Mutating a nanobody against a putative bacterial regulatory protein

Target, the putative regulatory protein SAMEA3545267_00532: MKLINIGYGNLISSERMISVVSPDAAPIKRMVQDAKDKGTLIDASCGRKTKAVIFTDSGYIVLSALQPETIANRANGKEENSDKIIERKNSDEE

Starting nanobody: QVQLVETGGGLVQAGGSLRLSCAASGSTSNILFIGWFRQAPGKEREFVATILVALDTPYYADSVKGRFTISRDNGKNMVYLQMHSLKPEDTAIYYCAAMVLSELGYAYDFQYWGQGTQVTVSS

Modelled complex:
Amino acid sequence: MKLINIGYGNLISSERMISVVSPDAAPIKRMVQDAKDKGTLIDASCGRKTKAVIFTDSGYIVLSALQPETIANRANGKEENSDKIIERKNSDEE
Amino acid sequence: QVQLVETGGGLVQAGGSLRLSCAASGSTSNILFIGWFRQAPGKEREFVATILVALDTPYYADSVKGRFTISRDNGKNMVYLQMHSLKPEDTAIYYCAAMVLSELGYAYDFQYWGQGTQVTVSS
Repeated sequence: MKLINIGYGNLISSERMISVVSPDAAPIKRMVQDAKDKGTLIDASCGRKTKAVIFTDSGYIVLSALQPETIANRANGKEENSDKIIERKNSDEE
Repeated sequence: QVQLVETGGGLVQAGGSLRLSCAASGSTSNILFIGWFRQAPGKEREFVATILVALDTPYYADSVKGRFTISRDNGKNMVYLQMHSLKPEDTAIYYCAAMVLSELGYAYDFQYWGQGTQVTVSS
């Protein structure tokens, strides 16, 4: 079992994650609200803007203030489990 | 790359039924969500229904809940939208759309769209 940091020292088992998605799509927002209503939502964003929605194999949905790519990289062993802020460069202009 | 092709649109009277089909081809193994959006003349495209493929779980917009059923054919890359109790307000171009995970297991939005199929419901 591998635990990964999804922000603010909150840990999740990477083996239980199905996917990590942006909260911006309408189906995702609806799914988050449904999970909240059912008591299956875990908010690990700690009062910051939610940037990622983590779907788990138990049906719980976990919210994080980390980018989906950051969480995915940690889950796949491509990034250190730290709270370091990852700077973005404006590469789209190239 | 994922290609999506819709079929089954047409003209139907109010209260009638219609079944839309979407054939997915290409790199389909990482599809997280596949489903349907629609766009009526002069309106923004809106969500209709989708399946979370990993859990085989459907989700519906409130406006179609109870009237439409989304399903997927096991062993084929086919998705169906069965529409019942159709209303003139359901008149729109219906698009099949897919949200595909990266190799690392994340996604931001639906990336792949079909050409659309016209559904016209006469009163």

Residues are numbered sequentially along each chain, with no antibody numbering scheme. The site spans the target's strand around I18 to V21, neighbouring F55, a helix carrying P27 to D34, and another carrying P68 to N76. The nanobody's CDR3 makes backbone hydrogen bonds with target V20 and S22, while CDR1, CDR2 and the framework meet I18, S19, F55 and the P27 helix.

Every structure and outcome here is a computed prediction, with no measured affinity behind it. Mutations are always in the nanobody, and each candidate is compared with the working design, the best so far, beginning with the starting sequence.

Q: Is the nanobody a worse or a better binder after L32M, L101V and Y106Q?

A: It is predicted to bind far worse, and the mutations are dropped. L32 and L101 rest against target S19, while Y106 lies against V20, P68, E69 and A72 and hydrogen-bonds to E69. Glutamine lacks that broad ring, a plausible cost, but the candidate has no reliable pose to check.

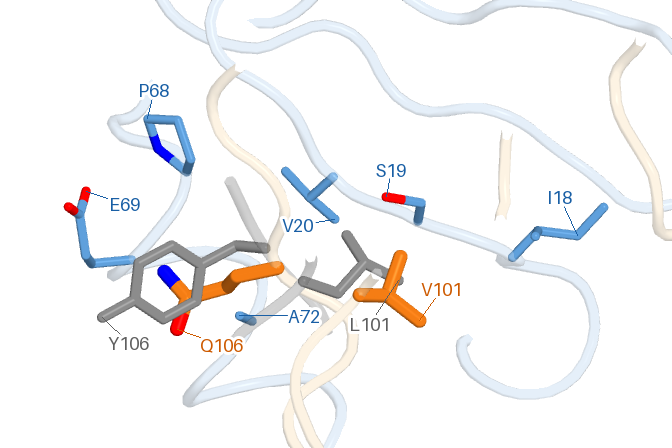
Y106Q and L101V near target S19, V20, P68, E69 and A72, with old side chains gray, new ones orange and target residues blue. Each close-up shows one of several predicted models, with close polar atoms joined by dashes; the text follows the consensus of the predictions, so the two can differ.

Q: Does the nanobody attach better or less well after Y59K and L104K?

A: Far less well, by prediction, with no dependable pose, so neither is kept. Originally Y59 touches target M31, and L104 touches N76 and K78. The new lysines would sit near target R30 and K78, so charge repulsion may contribute.

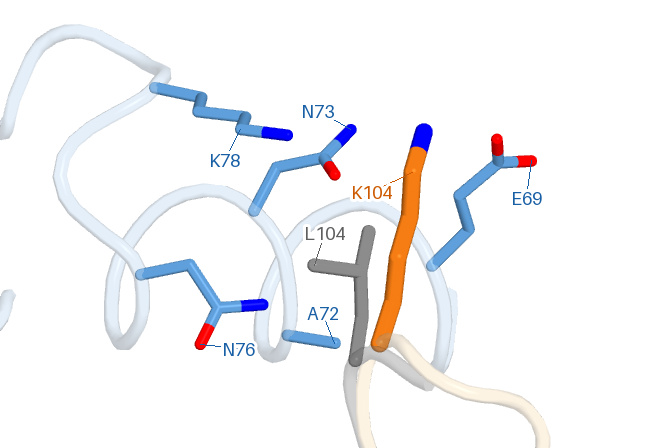
L104K near target A72, N73, N76 and K78.

Q: How would you characterise the effect of L104H, G105W and Y106N?

A: Very unfavourable: predicted binding suffers badly, and the working design stands. This stretch hydrogen-bonds to target N76, V20 and E69. Tryptophan may crowd the backbone pairing between G105 and V20, and asparagine covers less surface than tyrosine, but no trustworthy pose emerges to confirm either idea.

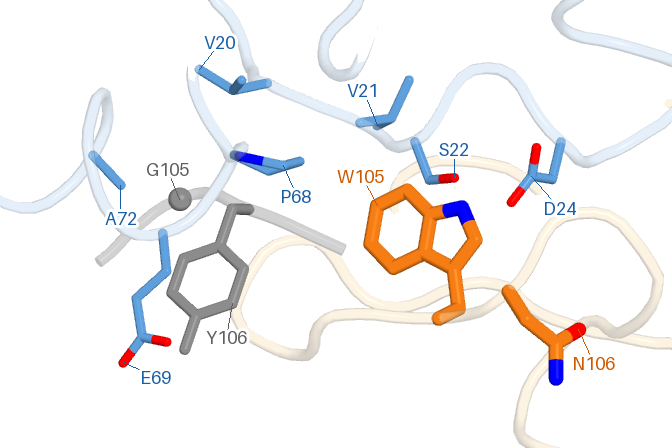
Y106N and G105W, laid onto the working design's pose, near target V20, S22, P68, E69 and A72.

Q: What is the likely effect of L32H, P58L and S102N?

A: A predicted gain in binding, and this becomes the working design. L32 only touches target S19, whereas H32 also hydrogen-bonds to it, a polar ring suiting a serine hydroxyl. Positions 58 and 102 make no lasting contact before or after. Nanobody M99 gains contact with target V21, though Y106 loses its hydrogen bond to E69. Histidine is the likeliest contributor, but it is not tested alone.

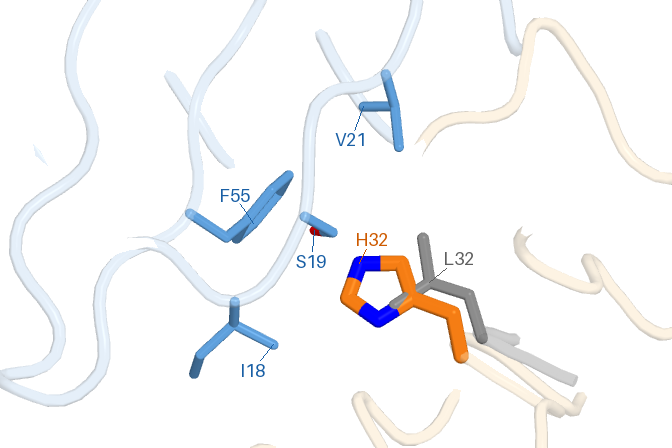
L32H near target I18, S19, V21 and F55.

Q: Would you expect L104Q, G105L and Y106F to help or hinder engagement?

A: They are predicted to hinder it and are set aside. Q104 only grazes target A72, N76 and K78, losing the backbone hydrogen bond that L104 makes to N76. F106 keeps V20, E69 and A72 but leaves P68. L105 preserves the backbone bond to V20, so the loss more plausibly reflects a looser hold on the helix.

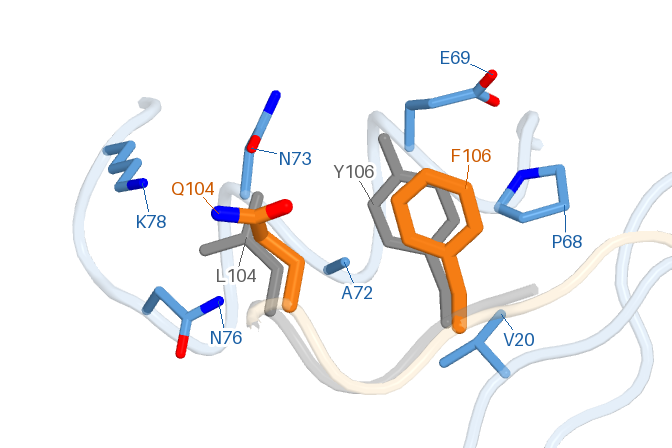
Y106F and L104Q near target V20, P68, E69, A72, N76 and K78.

Q: Do F33L and E103P make a better or a worse binder?

A: A far better binder, as modelled, and both join the working design. L33 keeps phenylalanine's contacts with target I28 and M31 but gives up F55. Nanobody H32 now reaches F55, and Y59 reaches D34. The smaller hydrophobic side chain may let its neighbours settle closer. Position 103 has no stable contact either way, yet proline could stiffen CDR3, so the credit cannot be divided.

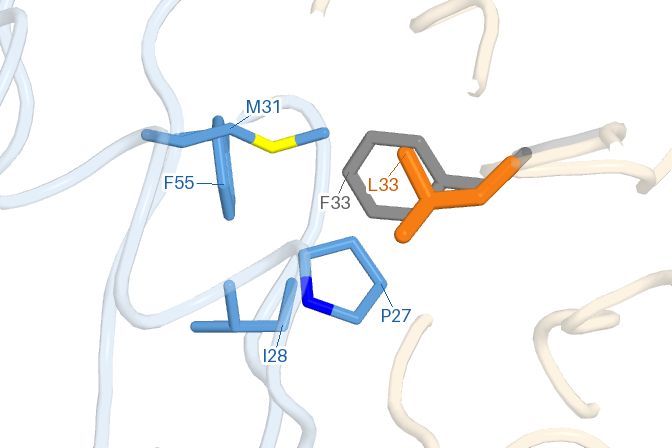
F33L near target P27, I28, M31 and F55.

Q: Is the nanobody a worse or a better binder after H32I, A54P and A107G?

A: It is predicted to bind far worse, so none is kept. I32 touches target S19 but loses the hydrogen bond and F55. P54 still meets I18, and G107 keeps the backbone bonds to V20 and S22, though glycine may loosen the loop. Nanobody L104 loses its packing against N76 and K78. K65 also moves away from the like-charged target R30, evidently too little to compensate.

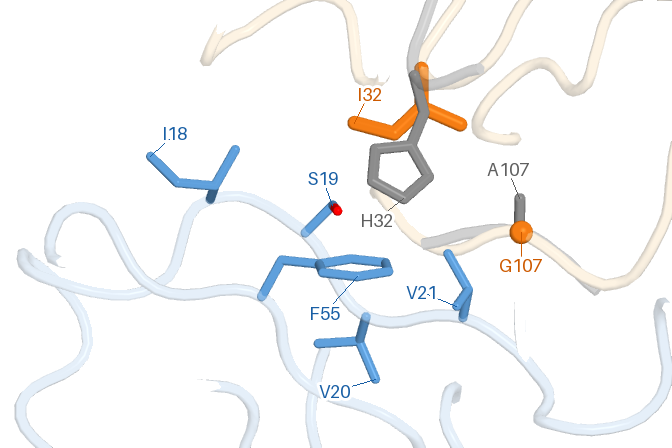
A107G and H32I near target I18, S19, V20, V21 and F55.

Q: Does the nanobody attach better or less well after H32L, L33F and Q111E?

A: Far less well in the model, and the working design is unchanged. Restoring the original CDR1 pair returns F33 to target F55, but L32 loses both F55 and the S19 hydrogen bond. Y59 leaves target D34, and L104 stops packing against N76. Position 111 stays clear of the target and P103 is still present, which suggests that the H32 and L33 pair matters.

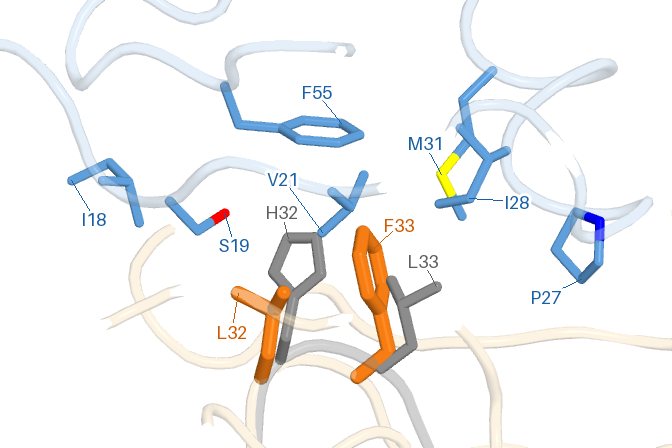
L33F and H32L near target S19, I28, M31 and F55.

Q: How would you characterise the effect of G105R and F110H?

A: Very unfavourable: predicted binding falls sharply, no credible pose remains, and both are dropped. Arginine adds bulk and charge where G105 pairs with target V20. Histidine puts a more polar ring where F110 covers the nonpolar A25 and P27. Either could be responsible.

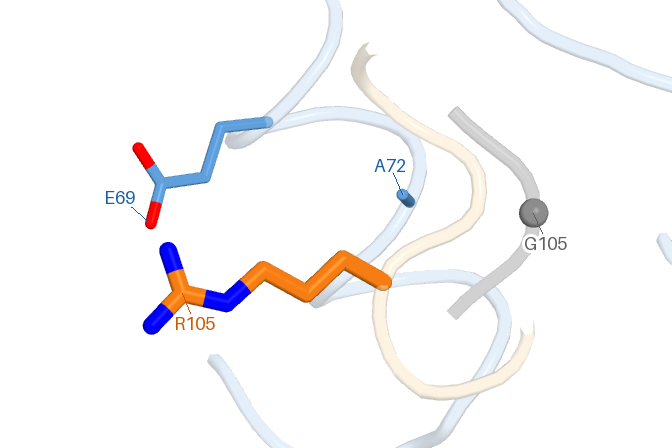
G105R, laid onto the working design's pose, near target E69 and A72.

Q: What is the likely effect of H32I, L33F and L104S?

A: A large predicted loss, so they are discarded. I32 loses F55 and the S19 hydrogen bond on the target, while F33 picks up F55. S104 keeps the backbone bond to N76 but no longer lies against N76 and K78, probably being too short. Y59 also loses target D34, and G105 its bond to V20.

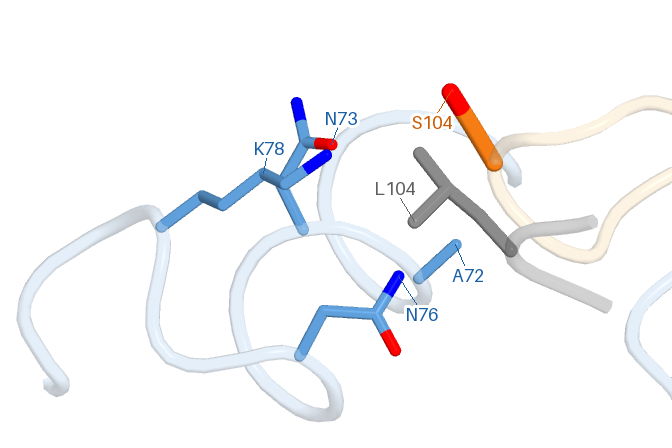
L104S near target A72, N73, N76 and K78.

Q: Would you expect H32I, V100L and Y108S to help or hinder engagement?

A: They are predicted to hinder it severely and are not retained. Y108 lies against target S22 and P68 and hydrogen-bonds to the E69 backbone, whereas the short S108 only brushes S22. I32 again lacks the S19 bond and F55 contact, and position 100 makes no lasting contact. L104 loses its packing and G105 its bond to V20, suggesting a wider loosening of CDR3.

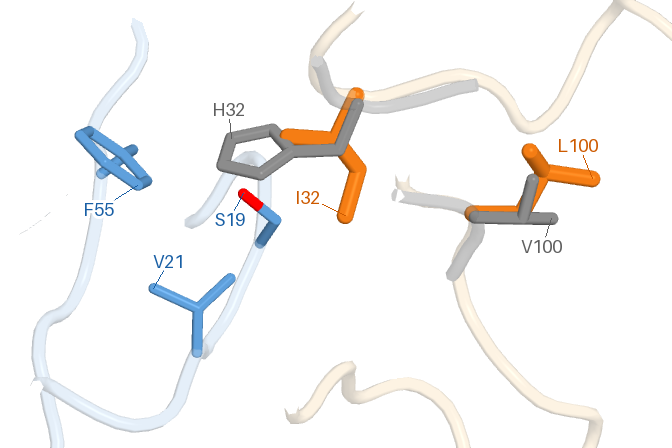
H32I and V100L near target S19, V21 and F55.

Q: Do L33Y, L52I and L101I make a better or a worse binder?

A: A far worse binder, as computed, so the working design stays. Y33 adds target V21 and F55 to leucine's contacts, I52 adds M31 while keeping F55, and I101 still meets S19. However, H32 loses F55, A54 loses I18, and L104 stops packing against N76. The larger ring may win its contacts at its neighbours' expense.

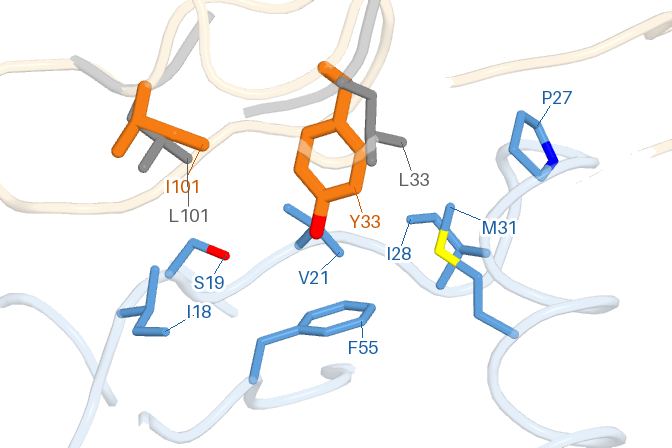
L33Y and L101I near target S19, V21, I28, M31 and F55.

Q: Is the nanobody a worse or a better binder after L33F and L52Y?

A: It is predicted to bind far worse, and neither is kept. F33 touches only target I28 and M31, as leucine does, and Y52 adds M31 while keeping F55. Nanobody H32 loses F55 and L55 loses I18. Two added rings may overfill this hydrophobic patch.

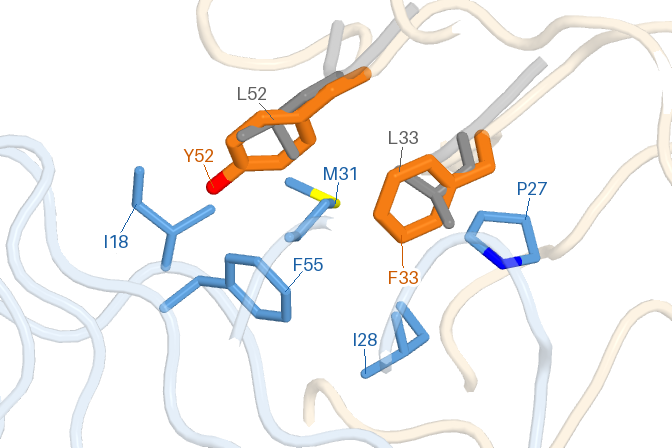
L33F and L52Y near target I18, I28, M31 and F55.

Q: Does the nanobody attach better or less well after H32M and L33W?

A: Far less well, by prediction, so both are dropped. M32 leaves target S19 and F55 for I18. W33 takes over the S19 hydrogen bond and touches M31 and F55, but loses I28. A54 loses I18, and L104 its packing against N76 and K78. A bond to S19 is apparently not enough when the surrounding fit changes.

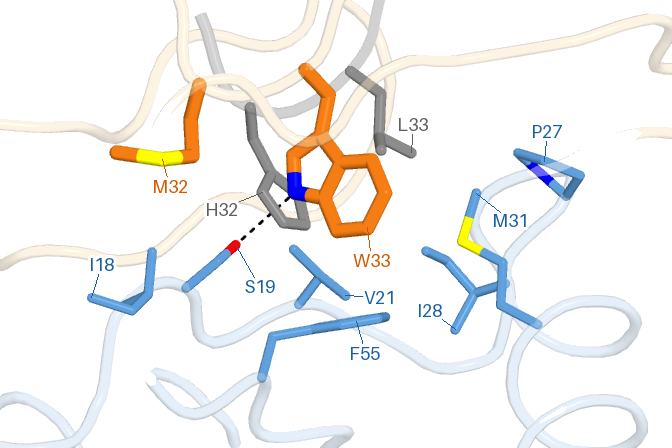
L33W and H32M near target I18, S19, I28, M31 and F55.

Q: How would you characterise the effect of T50F, G105Y and D109I?

A: Very unfavourable: predicted binding suffers heavily, and none is carried forward. T50 only skims target P27 and M31, and D109 skims A25, so larger hydrophobic residues might fill gaps or collide. Tyrosine may disturb the pairing of position 105 with V20. The pose is too uncertain to decide.

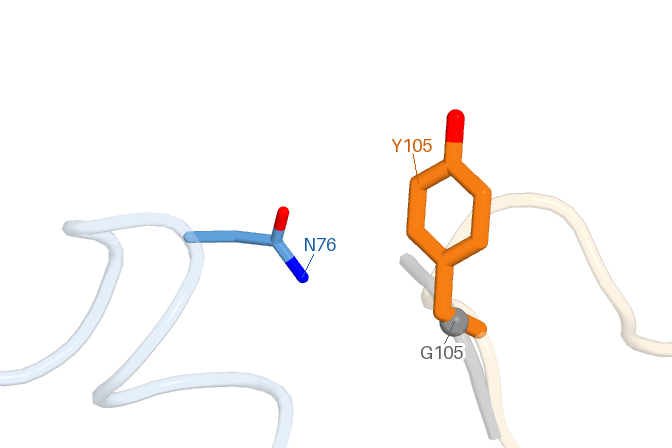
G105Y near target N76.

Q: What is the likely effect of L33N, Y59L and G105R?

A: A large predicted loss, with no reliable pose, and the working design stands. Polar asparagine seems a poor match for target I28 and M31, and leucine may not span R30, M31 and D34 as Y59 does. Arginine again enlarges position 105. Their separate effects are unknown.

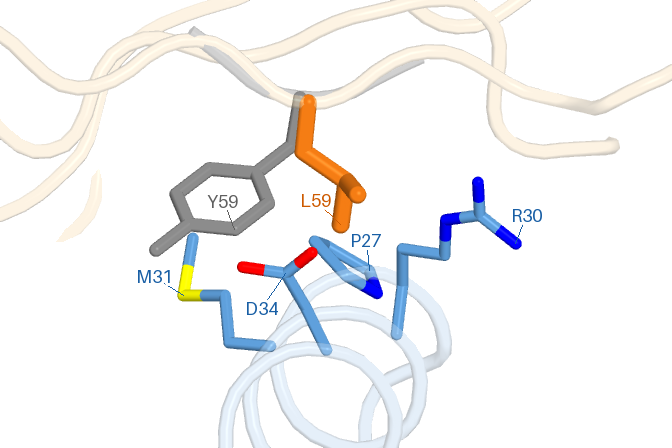
Y59L, laid onto the working design's pose, near target P27, R30, M31 and D34.

The best design carries L32H, F33L, P58L, S102N and E103P. It has a confidently modelled interface and is predicted to bind far better than the start.

Its sequence: QVQLVETGGGLVQAGGSLRLSCAASGSTSNIHLIGWFRQAPGKEREFVATILVALDTLYYADSVKGRFTISRDNGKNMVYLQMHSLKPEDTAIYYCAAMVLNPLGYAYDFQYWGQGTQVTVSS

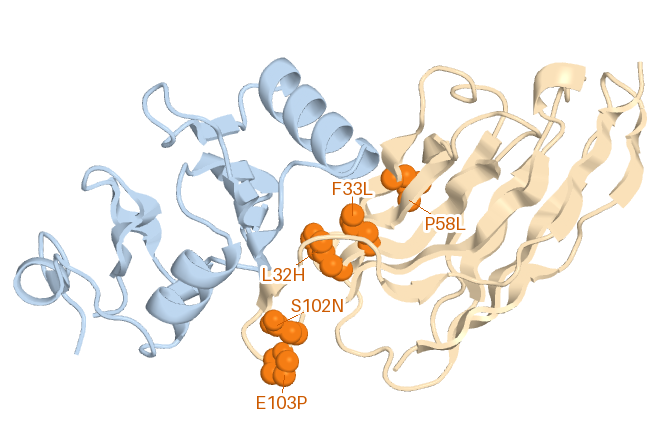
The whole final complex, with the target pale blue, the nanobody pale orange and side chains that differ from the start as orange spheres.

What does this target want? The predictions favour a CDR3 whose backbone pairs with target V20 and S22 through G105 and A107. They favour tyrosines at 106 and 108, which in the final model cover P68 and hydrogen-bond to E69, and leucine at 104 against N76 and K78. F37, F47 and F110 cover target P27, and Y59 spans R30 to D34, with D62 forming a salt bridge to R30.

In CDR1, they favour histidine at 32, bonding to target S19 and touching F55, beside a modest hydrophobic leucine at 33 against I28 and M31. They disfavour aromatic or polar replacements at 33, aliphatic ones at 32, polar ones at 104, large side chains at 105, and loss of the rings at 59, 106 and 108. Every candidate combines mutations, so these preferences are inferred from patterns, and none is established in isolation.